Engineer: The site on this ATP-dependent zinc protease from Hahellaceae mixes charged side chains, greasy patches and exposed backbone. How can a nanobody cover the greasy parts while satisfying the polar ones?

The target is: MKGLVGWREWVGLPDLGIRYLKAKIDTGAKTCSLHAMHIKIVEQDGMRYARFHTSPVQGRSHALVLCQAPLVDVRDVTNSGGQTETRYVIHTHMRFRDHSFDCEMTLTERGDMAFQMLVGRNALRNRFIVDSGGSFLQGKPPQIIPVPKSARKPAKPKTVRKTVPKQADSD

The starting nanobody is: EVQLVESGGGLVQAGGSLGLSCSASGLTFSFMAMGWYRQAPGKQREFVARIYNDGSTEYADTVKGRFTISRDNAKNTVYLQMNSLKPEDTAVYYCSSSQGSRVHYWGQGTLVTVSS

Analyst: All structures and outcomes here are computed predictions, not lab measurements, with each effect judged from the modelled interface. Numbering runs sequentially along each chain, without an antibody scheme.

Engineer: What happens with L27P in the binder's CDR1, plus D54R and S56Y in CDR2?

Analyst: The modelled interface deteriorates sharply. L27 only grazes target Q44, but D54 makes a backbone hydrogen bond with target P14 and lies against G17 and R19, while S56 hydrogen-bonds to target R95. The mutant has no reliable placement. Arginine beside R19 may be repelled, though no swap is isolated.

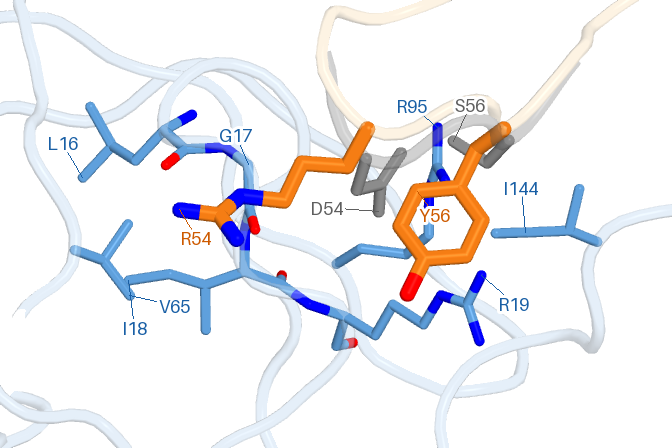
D54R and S56Y, laid onto the earlier pose near target G17, R19 and R95, with old side chains gray, new ones orange and target residues blue. These views use one predicted model apiece and draw its polar contacts as dashes; the text goes by what most predictions agree on, which may be fewer bonds.

Engineer: And F31M and A33V in CDR1, with Y105W in CDR3?

Analyst: That is a predicted loss. The binder docks differently: M31 keeps F31's contacts with target R51, L66 and Q68 but drops C67, and V33 brushes target G17 instead of D15. W105, lacking tyrosine's hydroxyl, gives up the hydrogen bond to target D45 and meets V164.

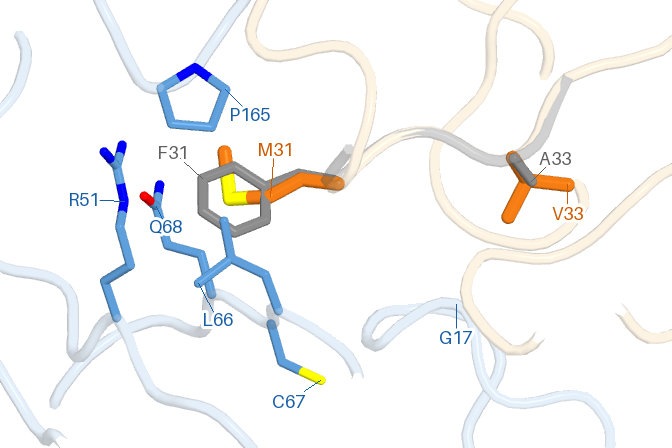
F31M and A33V near target G17, R51, L66 and Q68, with the old binder laid onto the new pose.

Engineer: What about Y52L alone, in CDR2?

Analyst: It is computed to be strongly unfavorable. Y52 rests against target P14, D15 and H93, and with leucine the model finds no convincing complex. The broad, flat ring probably covers this patch in a way a branched chain cannot.

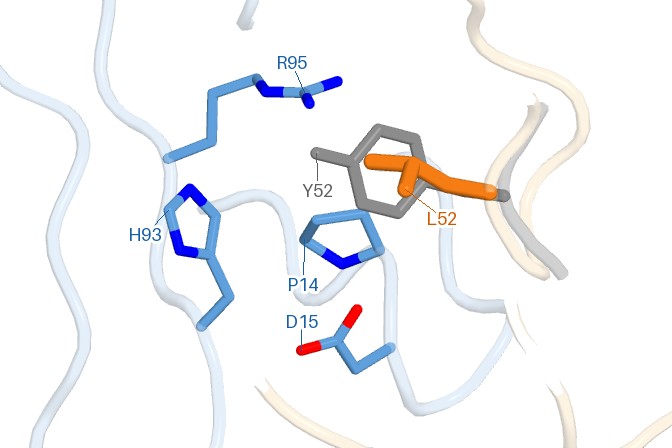
Y52L beside target P14, D15, H93 and R95.

Engineer: Suppose G26R in CDR1 comes with D54L?

Analyst: A large predicted loss follows. G26 hydrogen-bonds through its backbone to target Q44, and D54 to target P14. Either new side chain might disturb those close approaches, but the docking is too uncertain to tell.

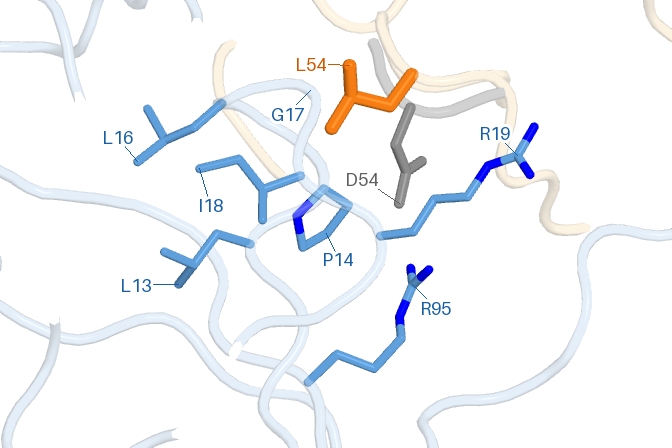
D54L, laid onto the earlier pose near target P14, G17 and R19.

Engineer: How does N53V in CDR2 fare?

Analyst: The modelled interface improves greatly, making this the best design so far. N53 hydrogen-bonds to the backbone of target D15. Valine gives that up, but in a shifted pose keeps the backbone bond with target P14 and nestles against D15 and G17. A compact nonpolar group seems to suit this spot better than an amide.

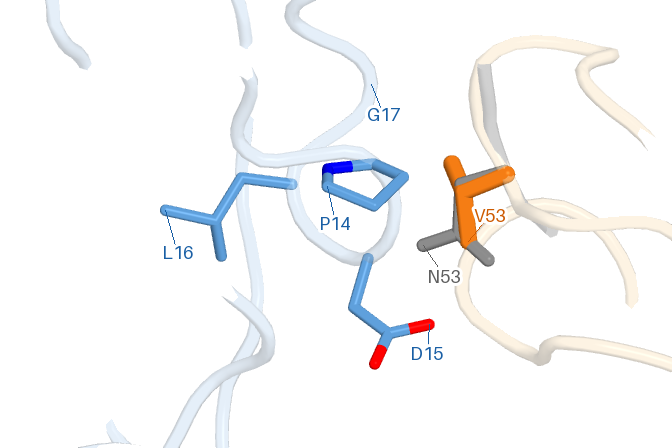
N53V beside target P14, D15 and G17.

Engineer: Keeping V53, what do D54Q, S56T and CDR3's G100L do?

Analyst: Together they are computed to be very unfavorable. Beforehand, D54 has backbone bonds with target P14 and R19, S56 bonds to target R95, and G100's backbone to target D15. Afterward no dependable pose emerges. All three grow, so crowding is plausible.

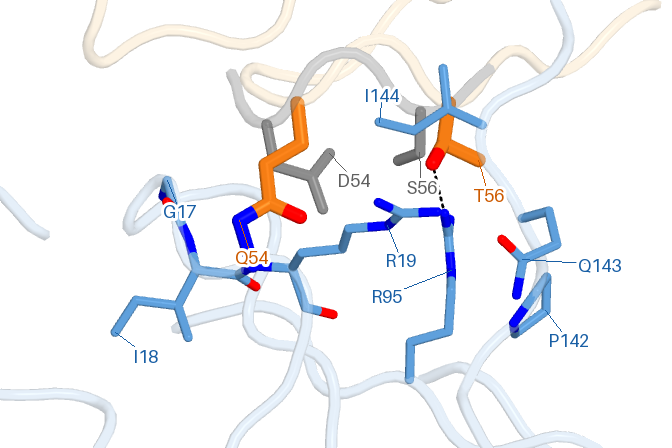
D54Q and S56T near target G17, R19 and R95.

Engineer: And D54W with S56W?

Analyst: The modelled interface deteriorates badly. The mutant cannot be placed with confidence. Bulky indoles may not fit where short polar residues meet target P14, R19 and R95.

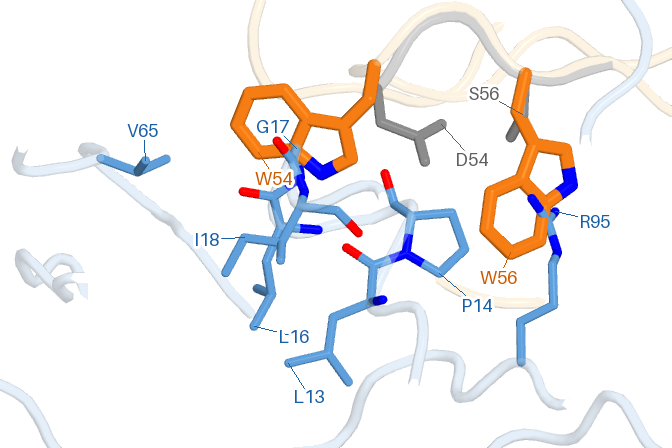
D54W and S56W, laid onto the earlier pose near target P14, G17 and R95.

Engineer: What comes of Q99F and S101H in CDR3?

Analyst: They bring a heavy predicted loss. Q99 touches target Y49 and P70 and bonds to Q68's backbone; F99, in a different pose, meets target P70, V72 and H91. S101's hydrogen bonds to target D102 vanish, and H101 merely skims target K156. The new nonpolar contacts apparently do not repay the lost polar ones.

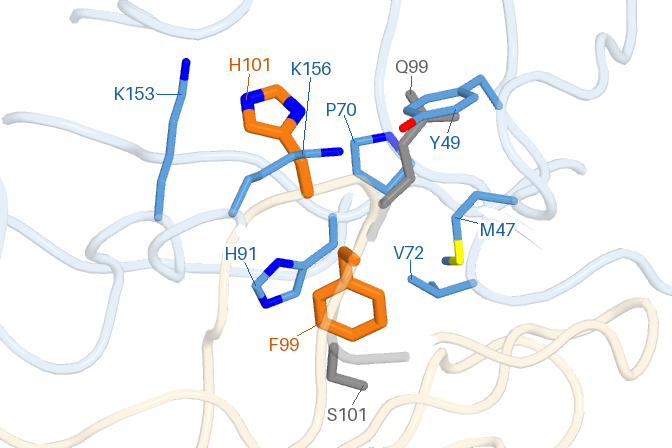
Q99F and S101H near target P70, V72, H91 and K156.

Engineer: How about M32F in CDR1 with Q99H?

Analyst: The pair is computed to be favorable and joins V53 in the best design so far. M32 has no lasting contact, whereas F32 reaches target Y49 as the pose shifts. H99 keeps target Y49 and P70 but loses the bond to Q68. Aromatic packing around Y49 may explain the gain, though neither swap is tested alone.

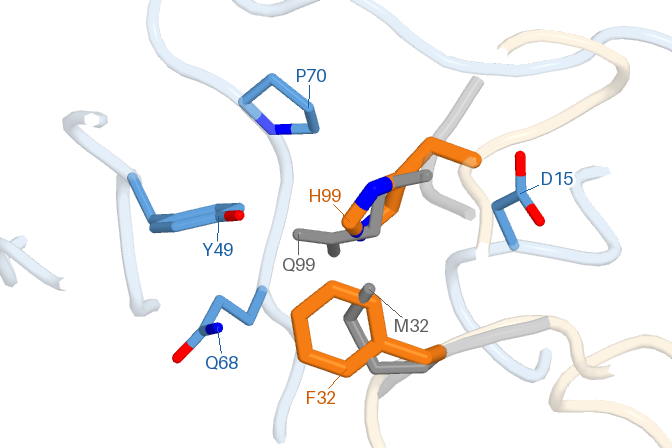
M32F and Q99H near target Y49, Q68 and P70, with the old binder laid onto the new pose.

Engineer: From there, what about T57S and E58N in CDR2, plus S101R?

Analyst: The predicted loss is large. T57 and E58 lose only faint contacts, around target I144. R101 forfeits serine's bond to target D102, and the binder shifts, breaking Y105's bond to target D45. Opposite charge alone does not secure contact with D102 here.

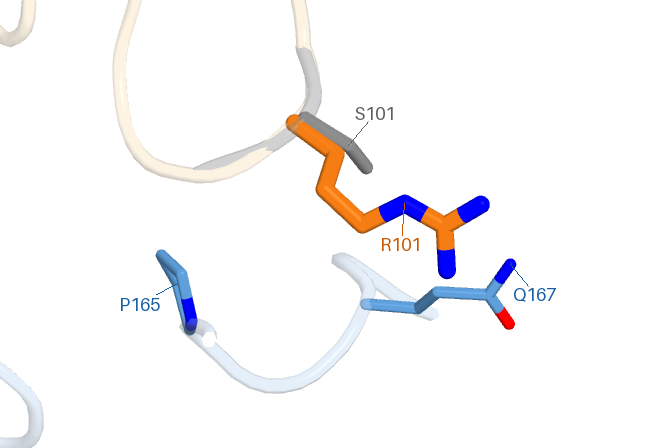
S101R near target P165 and Q167, with the old binder laid onto the new pose.

Engineer: And S30G in CDR1 with G100A?

Analyst: The modelled interface deteriorates severely. S30 has no persistent target contact, while G100's backbone bonds to target D15. The mutant's position is too uncertain to show what replaces that.

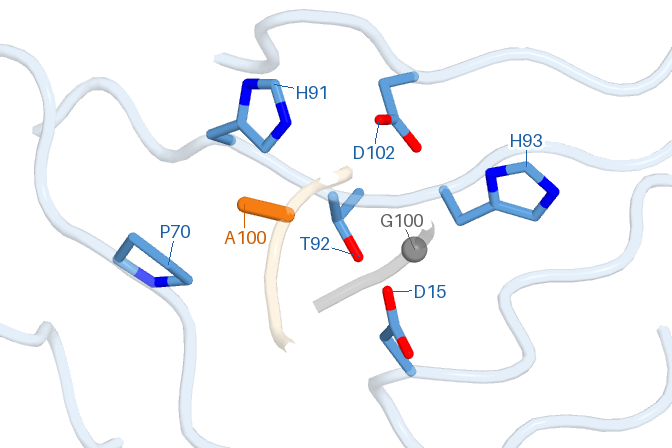
G100A, laid onto the earlier pose near target D15, T92 and D102.

Engineer: What do F31Y and D54V give?

Analyst: They are computed to be markedly unfavorable. Y31 loses target C67, while V54 keeps its predecessor's contacts and adds target I18. The pose shifts and Y105 releases target D45, but these modest changes hardly explain so large a loss.

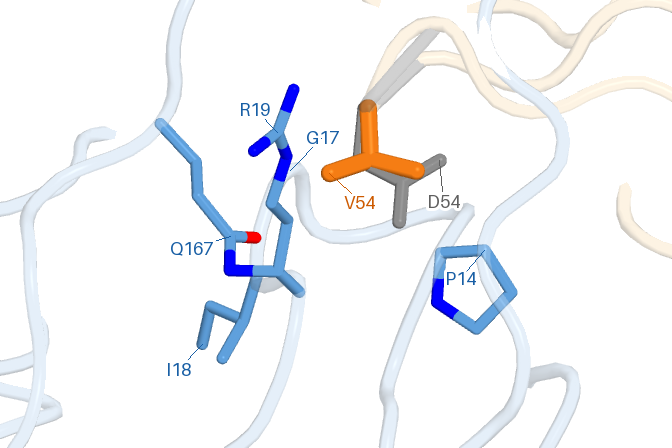
D54V near target P14, G17, I18 and R19, with the old binder laid onto the new pose.

Engineer: What about Y52R with V53H?

Analyst: This means a steep predicted loss. Y52 covers target P14, D15, H93 and R95, with V53 against D15 and G17, and no credible docking survives their replacement. Arginine near R95 or a ring in valine's space could be responsible.

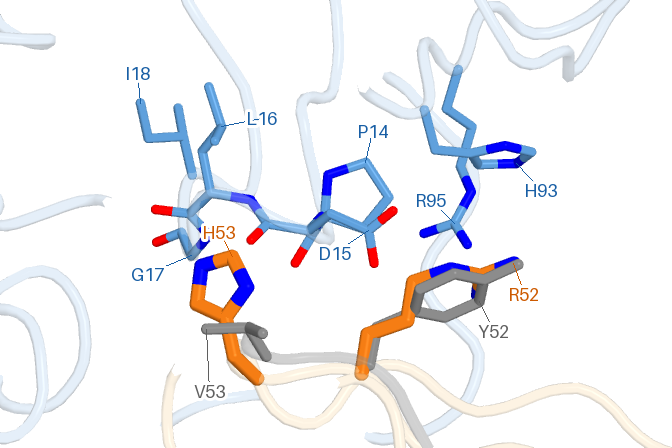
Y52R and V53H, laid onto the earlier pose near target P14, D15, G17 and R95.

Engineer: And G100A by itself?

Analyst: The modelled interface deteriorates greatly. A100 loses the bond to target D15 and finds no stable partner. As the pose shifts, Y52 leaves target H93 and Y105 loses its bond to target D45. In this background, even a methyl seems to unsettle the loop.

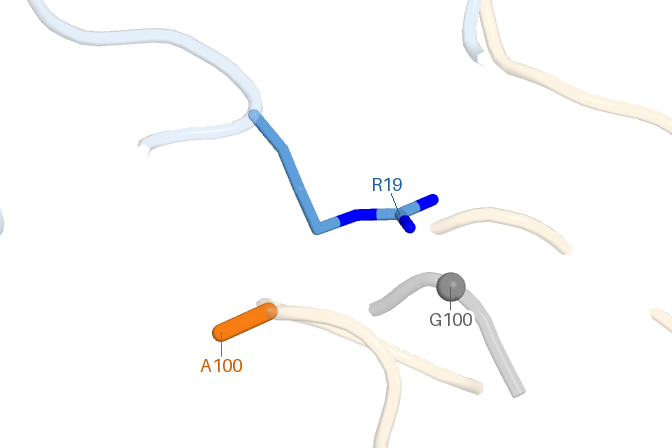
G100A and target R19, with the old binder laid onto the new pose.

Engineer: What does G100K do?

Analyst: It is computed to be highly unfavorable. The backbone bond to target D15 gives way to an unresolved pose. Lysine is probably too long for this close approach, despite the acidic residues nearby.

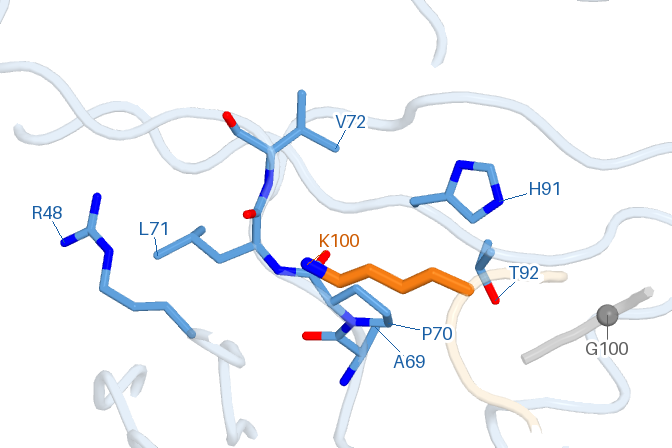
G100K, laid onto the earlier pose near target P70, H91 and T92.

Engineer: And A33S with G100A and H104Y, spanning CDR1 and CDR3?

Analyst: That is a predicted gain, and all three are kept. Where A33 grazes target D15, S33 hydrogen-bonds to it. A100 retains the backbone bond to D15 and adds contact with target T92 and D102, while Y104, like histidine, rests on target M47. In the shifted pose, H99 trades target Y49 for D15, A69 and a hydrogen bond to T92. Since G100A alone is a loss, its companions presumably help seat the loop, though their shares are unknown.

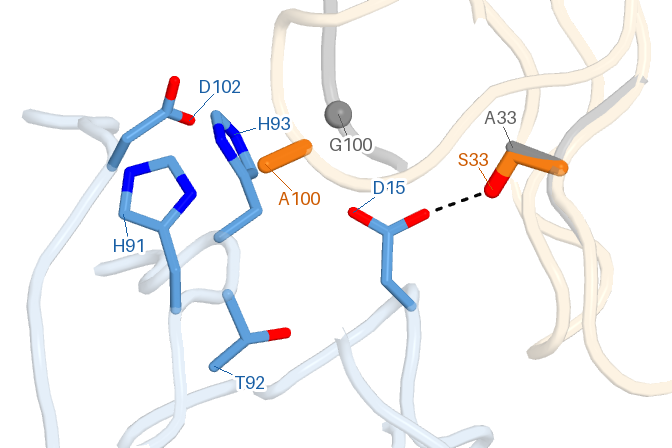
G100A and A33S near target D15, T92 and D102, with the old binder laid onto the new pose.

Engineer: Which design is best overall?

Analyst: That last mutant, a large predicted gain over the start, with a confidently modelled interface. It carries M32F, A33S, N53V, Q99H, G100A and H104Y.

Its sequence is: EVQLVESGGGLVQAGGSLGLSCSASGLTFSFFSMGWYRQAPGKQREFVARIYVDGSTEYADTVKGRFTISRDNAKNTVYLQMNSLKPEDTAVYYCSSSHASRVYYWGQGTLVTVSS

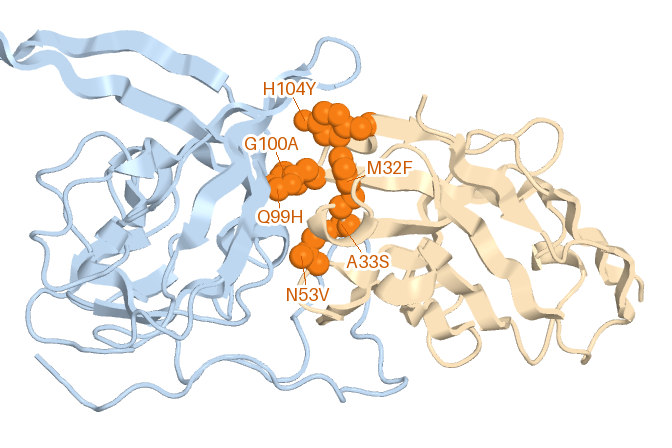
The final complex, with the target pale blue, the binder pale orange and side chains differing from the start as orange spheres.

Engineer: So what does this target want from a binder?

Analyst: The predictions favor close coverage of target P14 to R19, with an aromatic ring at binder position 52, a compact nonpolar residue at 53, and backbone bonds from 53 and 54. They favor small hydroxyl side chains at 33, 56 and 101, facing target D15, R95 and D102. Rings at binder 31, 32, 99 and 104 cover target L66, Y49, P70 and M47 respectively, while binder Y105 bonds to target D45.

They disfavor leucine at binder 52 and long side chains at 100, where alanine is tolerated only alongside S33 and Y104. Replacing binder D54, S56 or S101 also looks risky, though those swaps always come with others.